User: The target is an orphan protein from Ferrimonas.

Target sequence: MKRLITTMCLLLLALPCWSHRYHFGMTQMSLSADGTSLEVVHRYNANDMSQALALQADEGFEDNEARLRAYLNQHFVVLDNDDRVIAPQWVGQESDVRDLWIYQELPLTERLRAQFSQGVRVGVTLLFELEPSQVNTLTLQSHGTLQTWQLDRRQPAATVQLKRH

Starting nanobody: QVQLVETGGGLVQPGGSLRLSCAASGFSVSDYIMGWARQVPGKGLEWVSYILWWGSTDYQDSVKGRFTISRDNAKSTVYLQMNSLKPEDTAVYYCATGYGTSEGDDYYGSWGQGTQVTVSS

Co-folded model of the target and the binder:
Amino acid sequence: MKRLITTMCLLLLALPCWSHRYHFGMTQMSLSADGTSLEVVHRYNANDMSQALALQADEGFEDNEARLRAYLNQHFVVLDNDDRVIAPQWVGQESDVRDLWIYQELPLTERLRAQFSQGVRVGVTLLFELEPSQVNTLTLQSHGTLQTWQLDRRQPAATVQLKRH
Amino acid sequence: QVQLVETGGGLVQPGGSLRLSCAASGFSVSDYIMGWARQVPGKGLEWVSYILWWGSTDYQDSVKGRFTISRDNAKSTVYLQMNSLKPEDTAVYYCATGYGTSEGDDYYGSWGQGTQVTVSS
Repeated sequence: MKRLITTMCLLLLALPCWSHRYHFGMTQMSLSADGTSLEVVHRYNANDMSQALALQADEGFEDNEARLRAYLNQHFVVLDNDDRVIAPQWVGQESDVRDLWIYQELPLTERLRAQFSQGVRVGVTLLFELEPSQVNTLTLQSHGTLQTWQLDRRQPAATVQLKRH
Repeated sequence: QVQLVETGGGLVQPGGSLRLSCAASGFSVSDYIMGWARQVPGKGLEWVSYILWWGSTDYQDSVKGRFTISRDNAKSTVYLQMNSLKPEDTAVYYCATGYGTSEGDDYYGSWGQGTQVTVSS
């Protein structure tokens, strides 16, 4: 009985993968080469993001940047150690047929660097309001190391710590 | 369709208390940052408080320690408990999705119609 259920689950997982859009996204944070900022790249399904922004069929992300920035402010949040929101700087966006890339950065002042060394809370809830099974992968690349968190509706945030080199 | 409806405003003496309620429909309050802002007579709109998806909260300095934001996800309702009220707290209070800061741009989405709070002898 267990082995029939396991086989059925694996077959079901395989079938949806080739016939459906993936319900996952990625937010990558990377320490800049000169160490003065954290670069942030969001990569999310373009059709899902268009639906989340209520874009019409003839509308693009480029013509709706204000709406997209408001969406990011609501769904990508960084808290300092006093639980205050730190707003990332907007850099830009681009899209292709599958994905929307959104670029932001967090300049690392002396204070913010110290807070990241102790750990800050980062929440990534893009598309959770639209896709109940959405999973958002958060990564941090710094000093040759990679840290990874899987976020969902039950756990929408992680403590992100910039490790010392 | 997103709707936010505030209730609980009224006239109260200095030192008194009020509890504002914000009933939300058309979305889950646990999926959004929810906030309170106020329009003070003769001044602009200013943020009051917000609550994040995981429950973390913040308050503007002038209300910290006196006001408490909370939510009940099952009732789709956000609350603002206001204690030790001062005449300076007289304003129209709005519930909204999003948040503001003392120094940055406001990041609000949908708004309620507001509820009047008057603190006067």

Expert: All structures and outcomes here are computed predictions, with no binding measurements behind them.

User: Counting sequentially along each chain, what does G to K at position 98 of the binder do?

Expert: G98, in CDR3, only grazes target Q74. With lysine, computed binding goes down sharply. The candidate has no reliable placement on the target, so its contacts are unknown. A long, charged side chain may not fit where glycine sits.

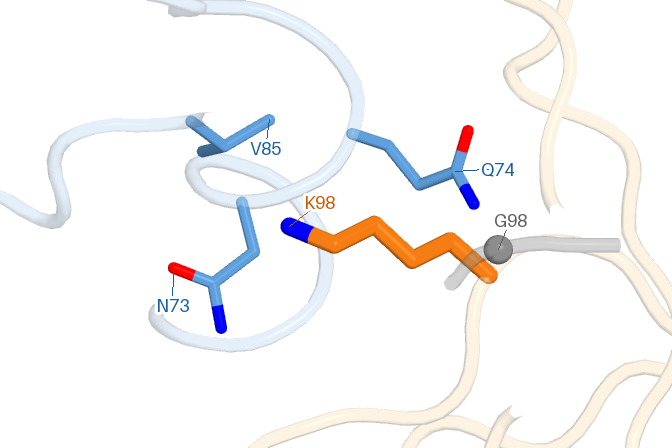
G to K at position 98, with the old residue gray, the new one orange, and target N73, Q74 and V85 blue. Here and below, any dashes link polar atoms that lie close in one sampled model; only those that persist from model to model count as bonds in the text.

User: What about Y to G at position 99?

Expert: This CDR3 tyrosine hydrogen bonds to the backbone of target N73 and rests against V85. Computed binding goes far down, and no trustworthy pose emerges. The likely cause is that glycine offers neither the ring nor the hydroxyl.

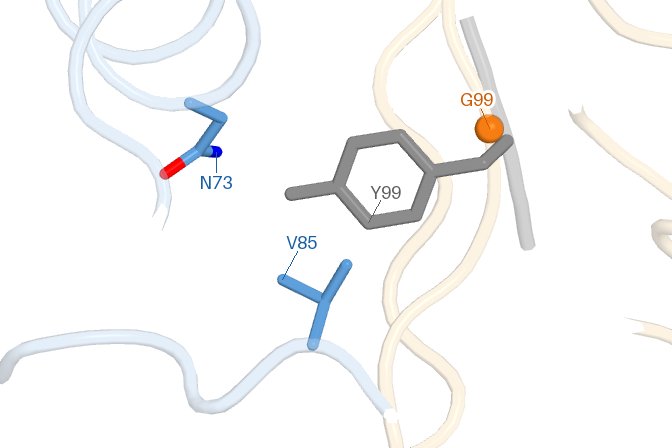
Y to G at position 99, beside target N73 and V85.

User: Suppose a candidate combines Y to N at position 32, L to M at position 52 and W to N at position 54.

Expert: Y32, in CDR1, touches target Q74 and E129. In CDR2, L52 and W54 both meet target L79, and the tryptophan also covers G123 and A157. Computed binding goes down, leaving the pose uncertain. Losing aromatic surface may matter, but no single replacement can be blamed.

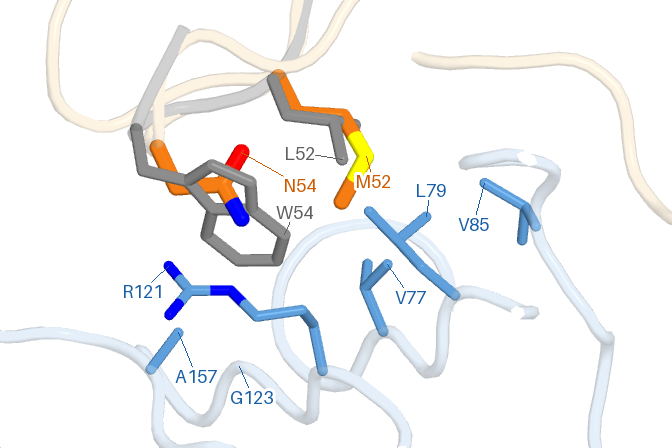
W to N at position 54 and L to M at position 52, overlaid on the baseline pose near target L79, G123 and A157.

User: And Y to S at position 32, I to L at position 33 and Y to V at position 107?

Expert: Binder Y32 contacts target Q74 and E129, while I33, also in CDR1, lies against target Q74 and hydrogen bonds to it through its own backbone. Y107, in CDR3, touches target N73. Computed binding goes down steeply, with no dependable pose. Together, the replacements may loosen the fit around this target helix.

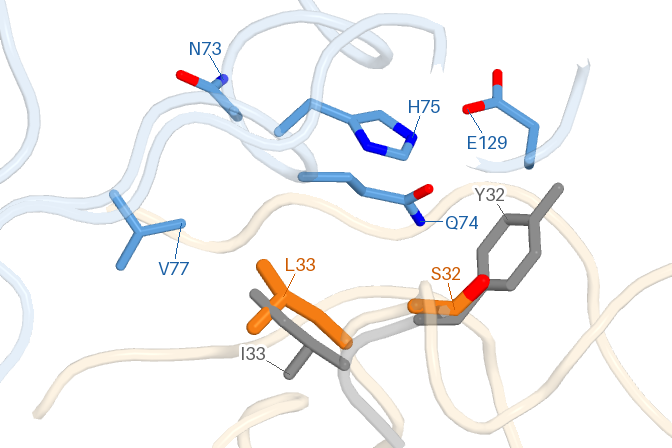
I to L at position 33 and Y to S at position 32, near target N73, Q74 and E129.

User: How about D to G at position 31, Y to F at position 32 and Y to D at position 107?

Expert: D31, in CDR1, forms a salt bridge with target R153 and touches E129. The two tyrosines cover target Q74, E129 and N73 between them. Computed binding goes down a long way. The binder cannot be placed reliably, so the lost bridge and the lost ring at 107 are only possible causes.

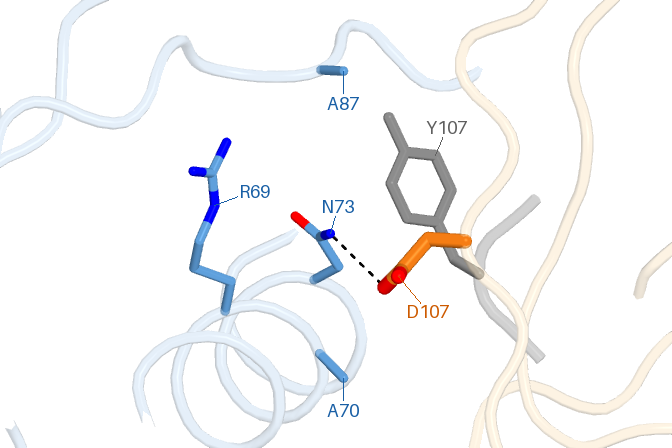
Y to D at position 107, with target R69, A70, N73 and A87.

User: What follows from I to P at position 33, D to E at position 58 and Y to H at position 107?

Expert: Binder I33 and Y107 meet target Q74 and N73 respectively, and D58, in CDR2, pairs with the charge of target R84. Computed binding goes down heavily, and the pose is unresolved. Proline has no backbone NH and could distort CDR1, though its effect is not isolated.

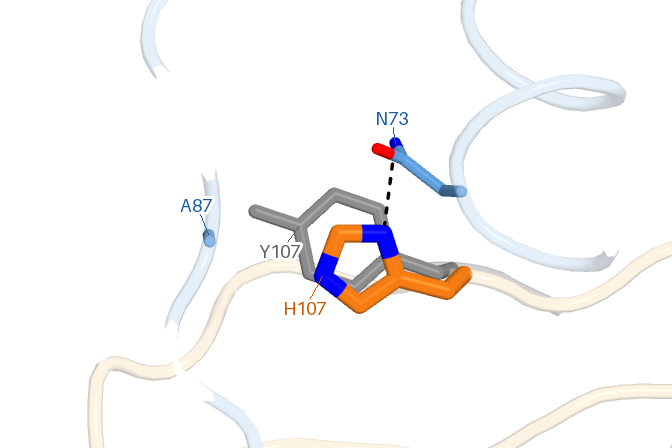
Y to H at position 107, beside target N73 and A87.

User: What does I to Y at position 33 do alone?

Expert: The isoleucine sits against target Q74, with a backbone hydrogen bond to it. Tyrosine sends computed binding far down. No convincing pose remains, which suggests the ring is too bulky here.

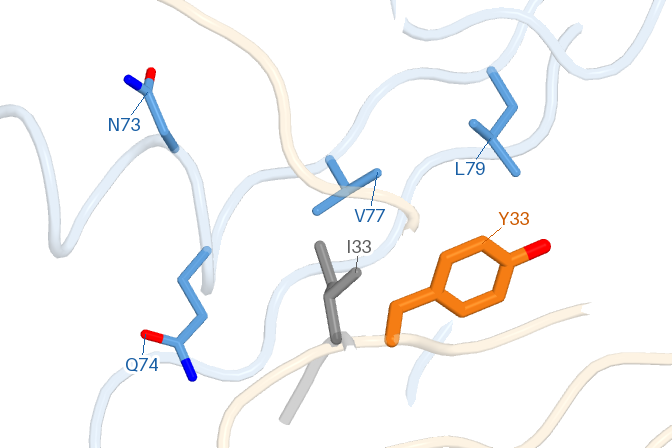
I to Y at position 33, among target N73, Q74, V77 and L79.

User: And D to N at position 58?

Expert: The aspartate makes the salt bridge with target R84. Computed binding goes up, and this candidate becomes the baseline. N58 hydrogen bonds to the backbone of target D83 instead. Binder I33 gains contact with target V77, Y99 settles against target N73, and S102 bonds backbone to backbone with target V85, while Y32 loses target E129. A neutral amide probably suits a target loop carrying the acidic D82 and D83.

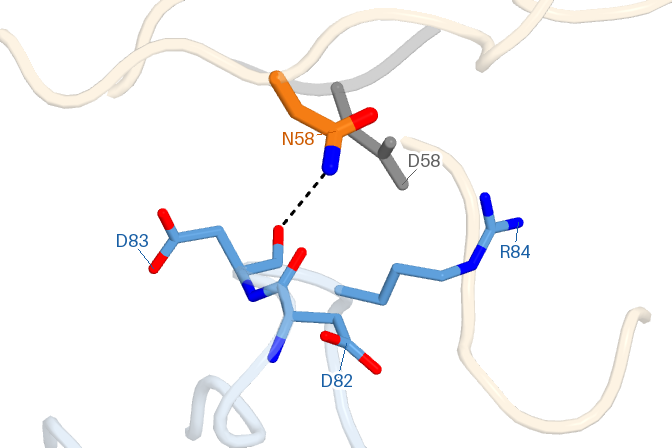
D to N at position 58, beside target D82, D83 and R84.

User: On that baseline, what about I to F at position 33?

Expert: I33 now touches target V77 as well as bonding to Q74. Computed binding goes down sharply. F33 keeps both interactions and presses on target Q74, but the bonds from binder W53 to target Q74 and from S102 to target V85 disappear. Binder Y107 shifts from target Q74 to A87. The ring seems to push its neighbors out of place.

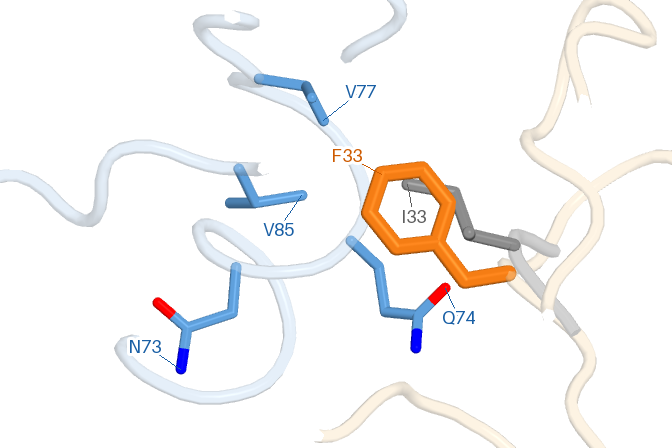
I to F at position 33, with target N73, Q74, V77 and V85.

User: What happens with L to A at position 52, N to D at position 58 and G to P at position 100?

Expert: Binder L52 leans on target L79, N58 bonds to the backbone of target D83, and G100, in CDR3, skims target R84 and V85. Computed binding goes down by a wide margin. A52 has no lasting contact, D58 bridges to target R84, and P100 rests on that arginine. Binder W53 trades target H75 for P156, W54 loses target A157, and Y107 loses target Q74. Reduced hydrophobic packing and the restored charge could both contribute.

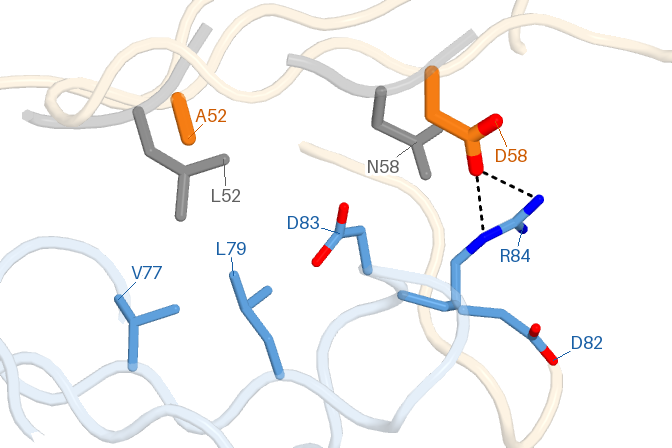
N to D at position 58 and L to A at position 52, near target L79, D83 and R84.

User: How does Y to A at position 99 fare?

Expert: The tyrosine lies against target N73 and V85 and bonds to the N73 backbone. Computed binding goes down. Alanine only brushes V85, and binder W53 and Y107 lose their hold on target Q74. As with glycine, a small residue apparently cannot span this gap.

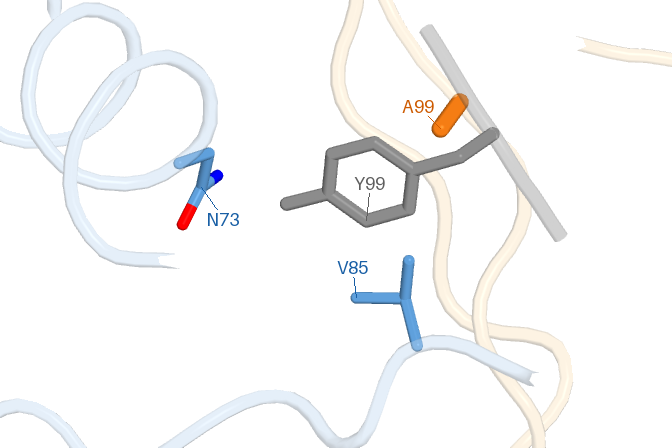
Y to A at position 99, beside target N73 and V85.

User: What about W to Q at position 53?

Expert: This CDR2 tryptophan bonds to the backbone of target Q74 and touches H75 and T125. With glutamine, computed binding goes up, so Q53 joins N58 in the baseline. It keeps the Q74 bond and the T125 contact, and adds a hydrogen bond to T125. A flexible amide may match this polar patch better than a large ring.

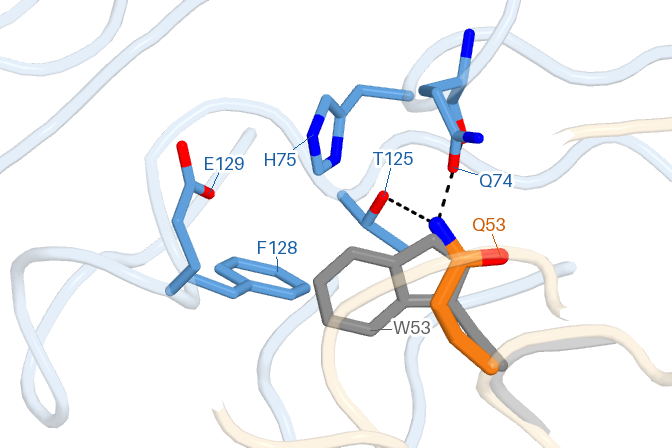
W to Q at position 53, near target Q74, H75 and T125.

User: And D to H at position 31, S to T at position 56 and T to L at position 97?

Expert: Binder D31 bridges to target R153 and touches E129. S56, in CDR2, has no stable partner, and T97, in CDR3, hardly reaches target Q74. Computed binding goes up, and all three replacements enter the baseline. H31 lies against target F128, E129 and R153, T56 meets target D83, and L97 stays marginal. Binder N58 adds a bond to the backbone of target D82, while Q53 loses its packing against target T125. Broader contact at 31 and 56 could explain the gain, but the effects cannot be separated.

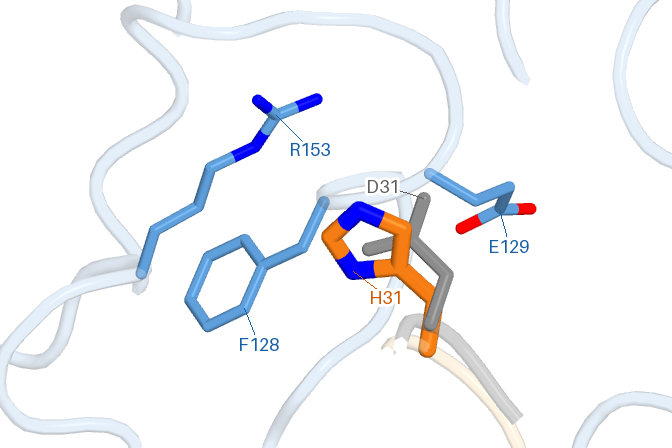
D to H at position 31, with target F128, E129 and R153.

User: What does I to Q at position 33 do?

Expert: Isoleucine contacts target Q74 and V77 and makes its backbone bond to Q74. Computed binding goes down steeply. Glutamine keeps the Q74 interactions and adds hydrogen bonds to the backbones of target N73 and Q74, and binder W54 gains target T125. However, Q33 does not pack against target V77. The new bonds probably fail to repay the cost of burying a polar group.

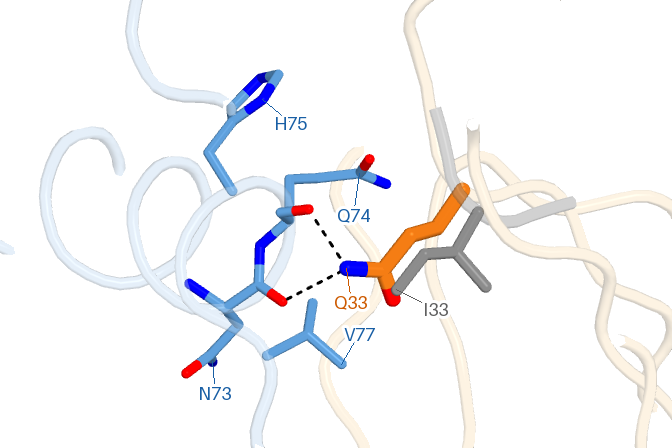
I to Q at position 33, among target N73, Q74, H75 and V77.

User: How about G to F at position 100?

Expert: The glycine makes only glancing contact with target V85. Here computed binding goes down. F100 rests on target R84, but binder Y50 and N58 lose their bonds to the backbones of target D83 and D82 respectively. The added bulk may disturb the fit against that loop.

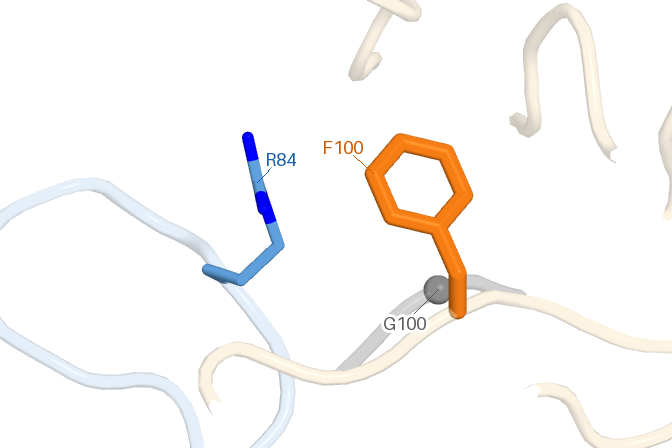
G to F at position 100, beside target R84.

User: What about N to D at position 58 on its own?

Expert: The asparagine bonds to the backbones of target D82 and D83. Computed binding goes down. Aspartate exchanges those bonds for the R84 salt bridge, while binder L97 gains target Q74 and I33 loses target V77. This supports the idea that the loop prefers a neutral hydrogen bond donor here.

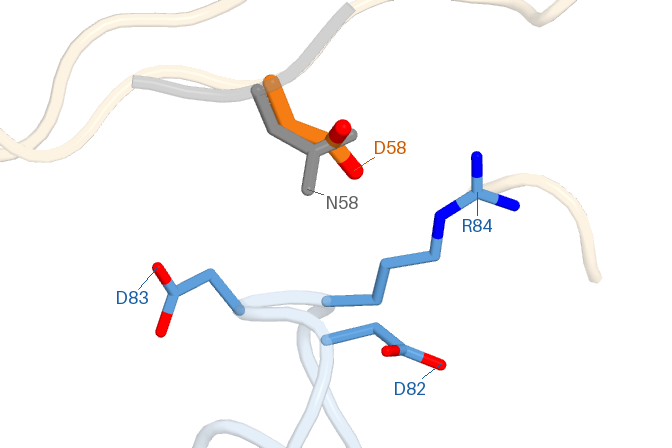
N to D at position 58, with target D82, D83 and R84.

User: And Y to M at position 32?

Expert: In this baseline, Y32 touches target Q74, H75 and E129. Computed binding stays about level, and the baseline keeps tyrosine. Methionine retains only Q74, and binder I33 loses target V77. The ring's other contacts may add little.

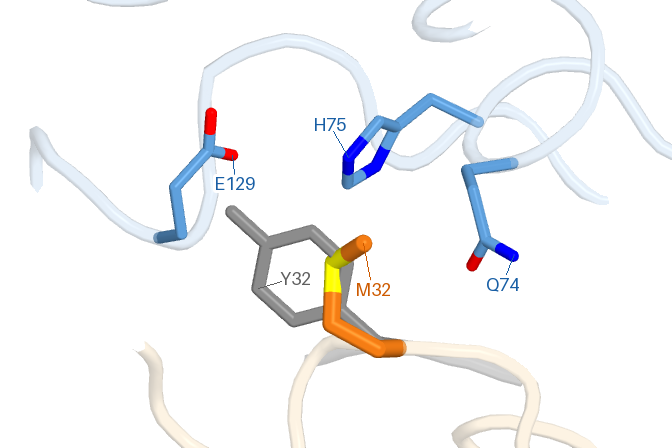
Y to M at position 32, near target Q74, H75 and E129.

User: Which design comes out best overall?

Expert: The best carries D to H at position 31, W to Q at position 53, S to T at position 56, D to N at position 58 and T to L at position 97. Relative to the start, computed binding goes up greatly, and the interface is predicted with confidence.

Final sequence: QVQLVETGGGLVQPGGSLRLSCAASGFSVSHYIMGWARQVPGKGLEWVSYILQWGTTNYQDSVKGRFTISRDNAKSTVYLQMNSLKPEDTAVYYCALGYGTSEGDDYYGSWGQGTQVTVSS

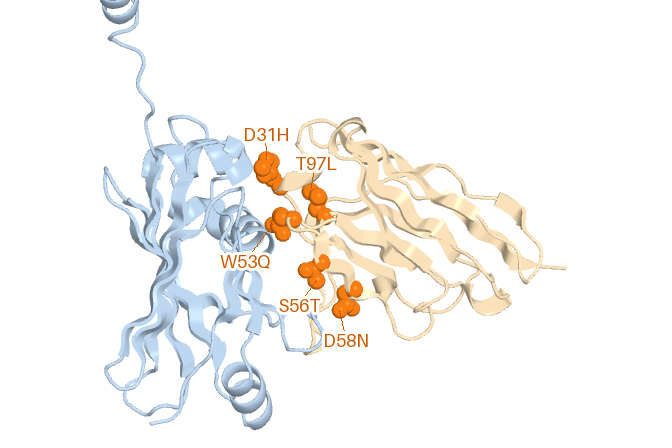
The final complex, with the target pale blue, the binder pale orange, and side chains that differ from the start as orange spheres.

User: What does this target want from a binder?

Expert: Around target N73, Q74, V77 and V85, the predictions favor a compact, hydrophobic isoleucine at binder position 33 and a tyrosine at 99 that both packs and hydrogen bonds. They favor neutral amides at 53, facing target Q74 and T125, and at 58, facing the backbone of target D82 and D83.

Binder L52 and W54 cover the target's strand surface around V77, L79 and G123, Y107 meets target N73, and H31 and T56 extend the contact, though these positions change only in combinations. Binder Y50 and S102 bond to the target backbone and E103 pairs with target R111, with no alternatives tried. Position 32 accepts methionine as well as tyrosine.

The predictions argue against aromatic rings or glutamine at 33, tiny residues at 99, aspartate at 58, and bulky replacements for the glycines at 98 and 100. They favor side chains that preserve the surrounding fit over ones that add a contact at its expense.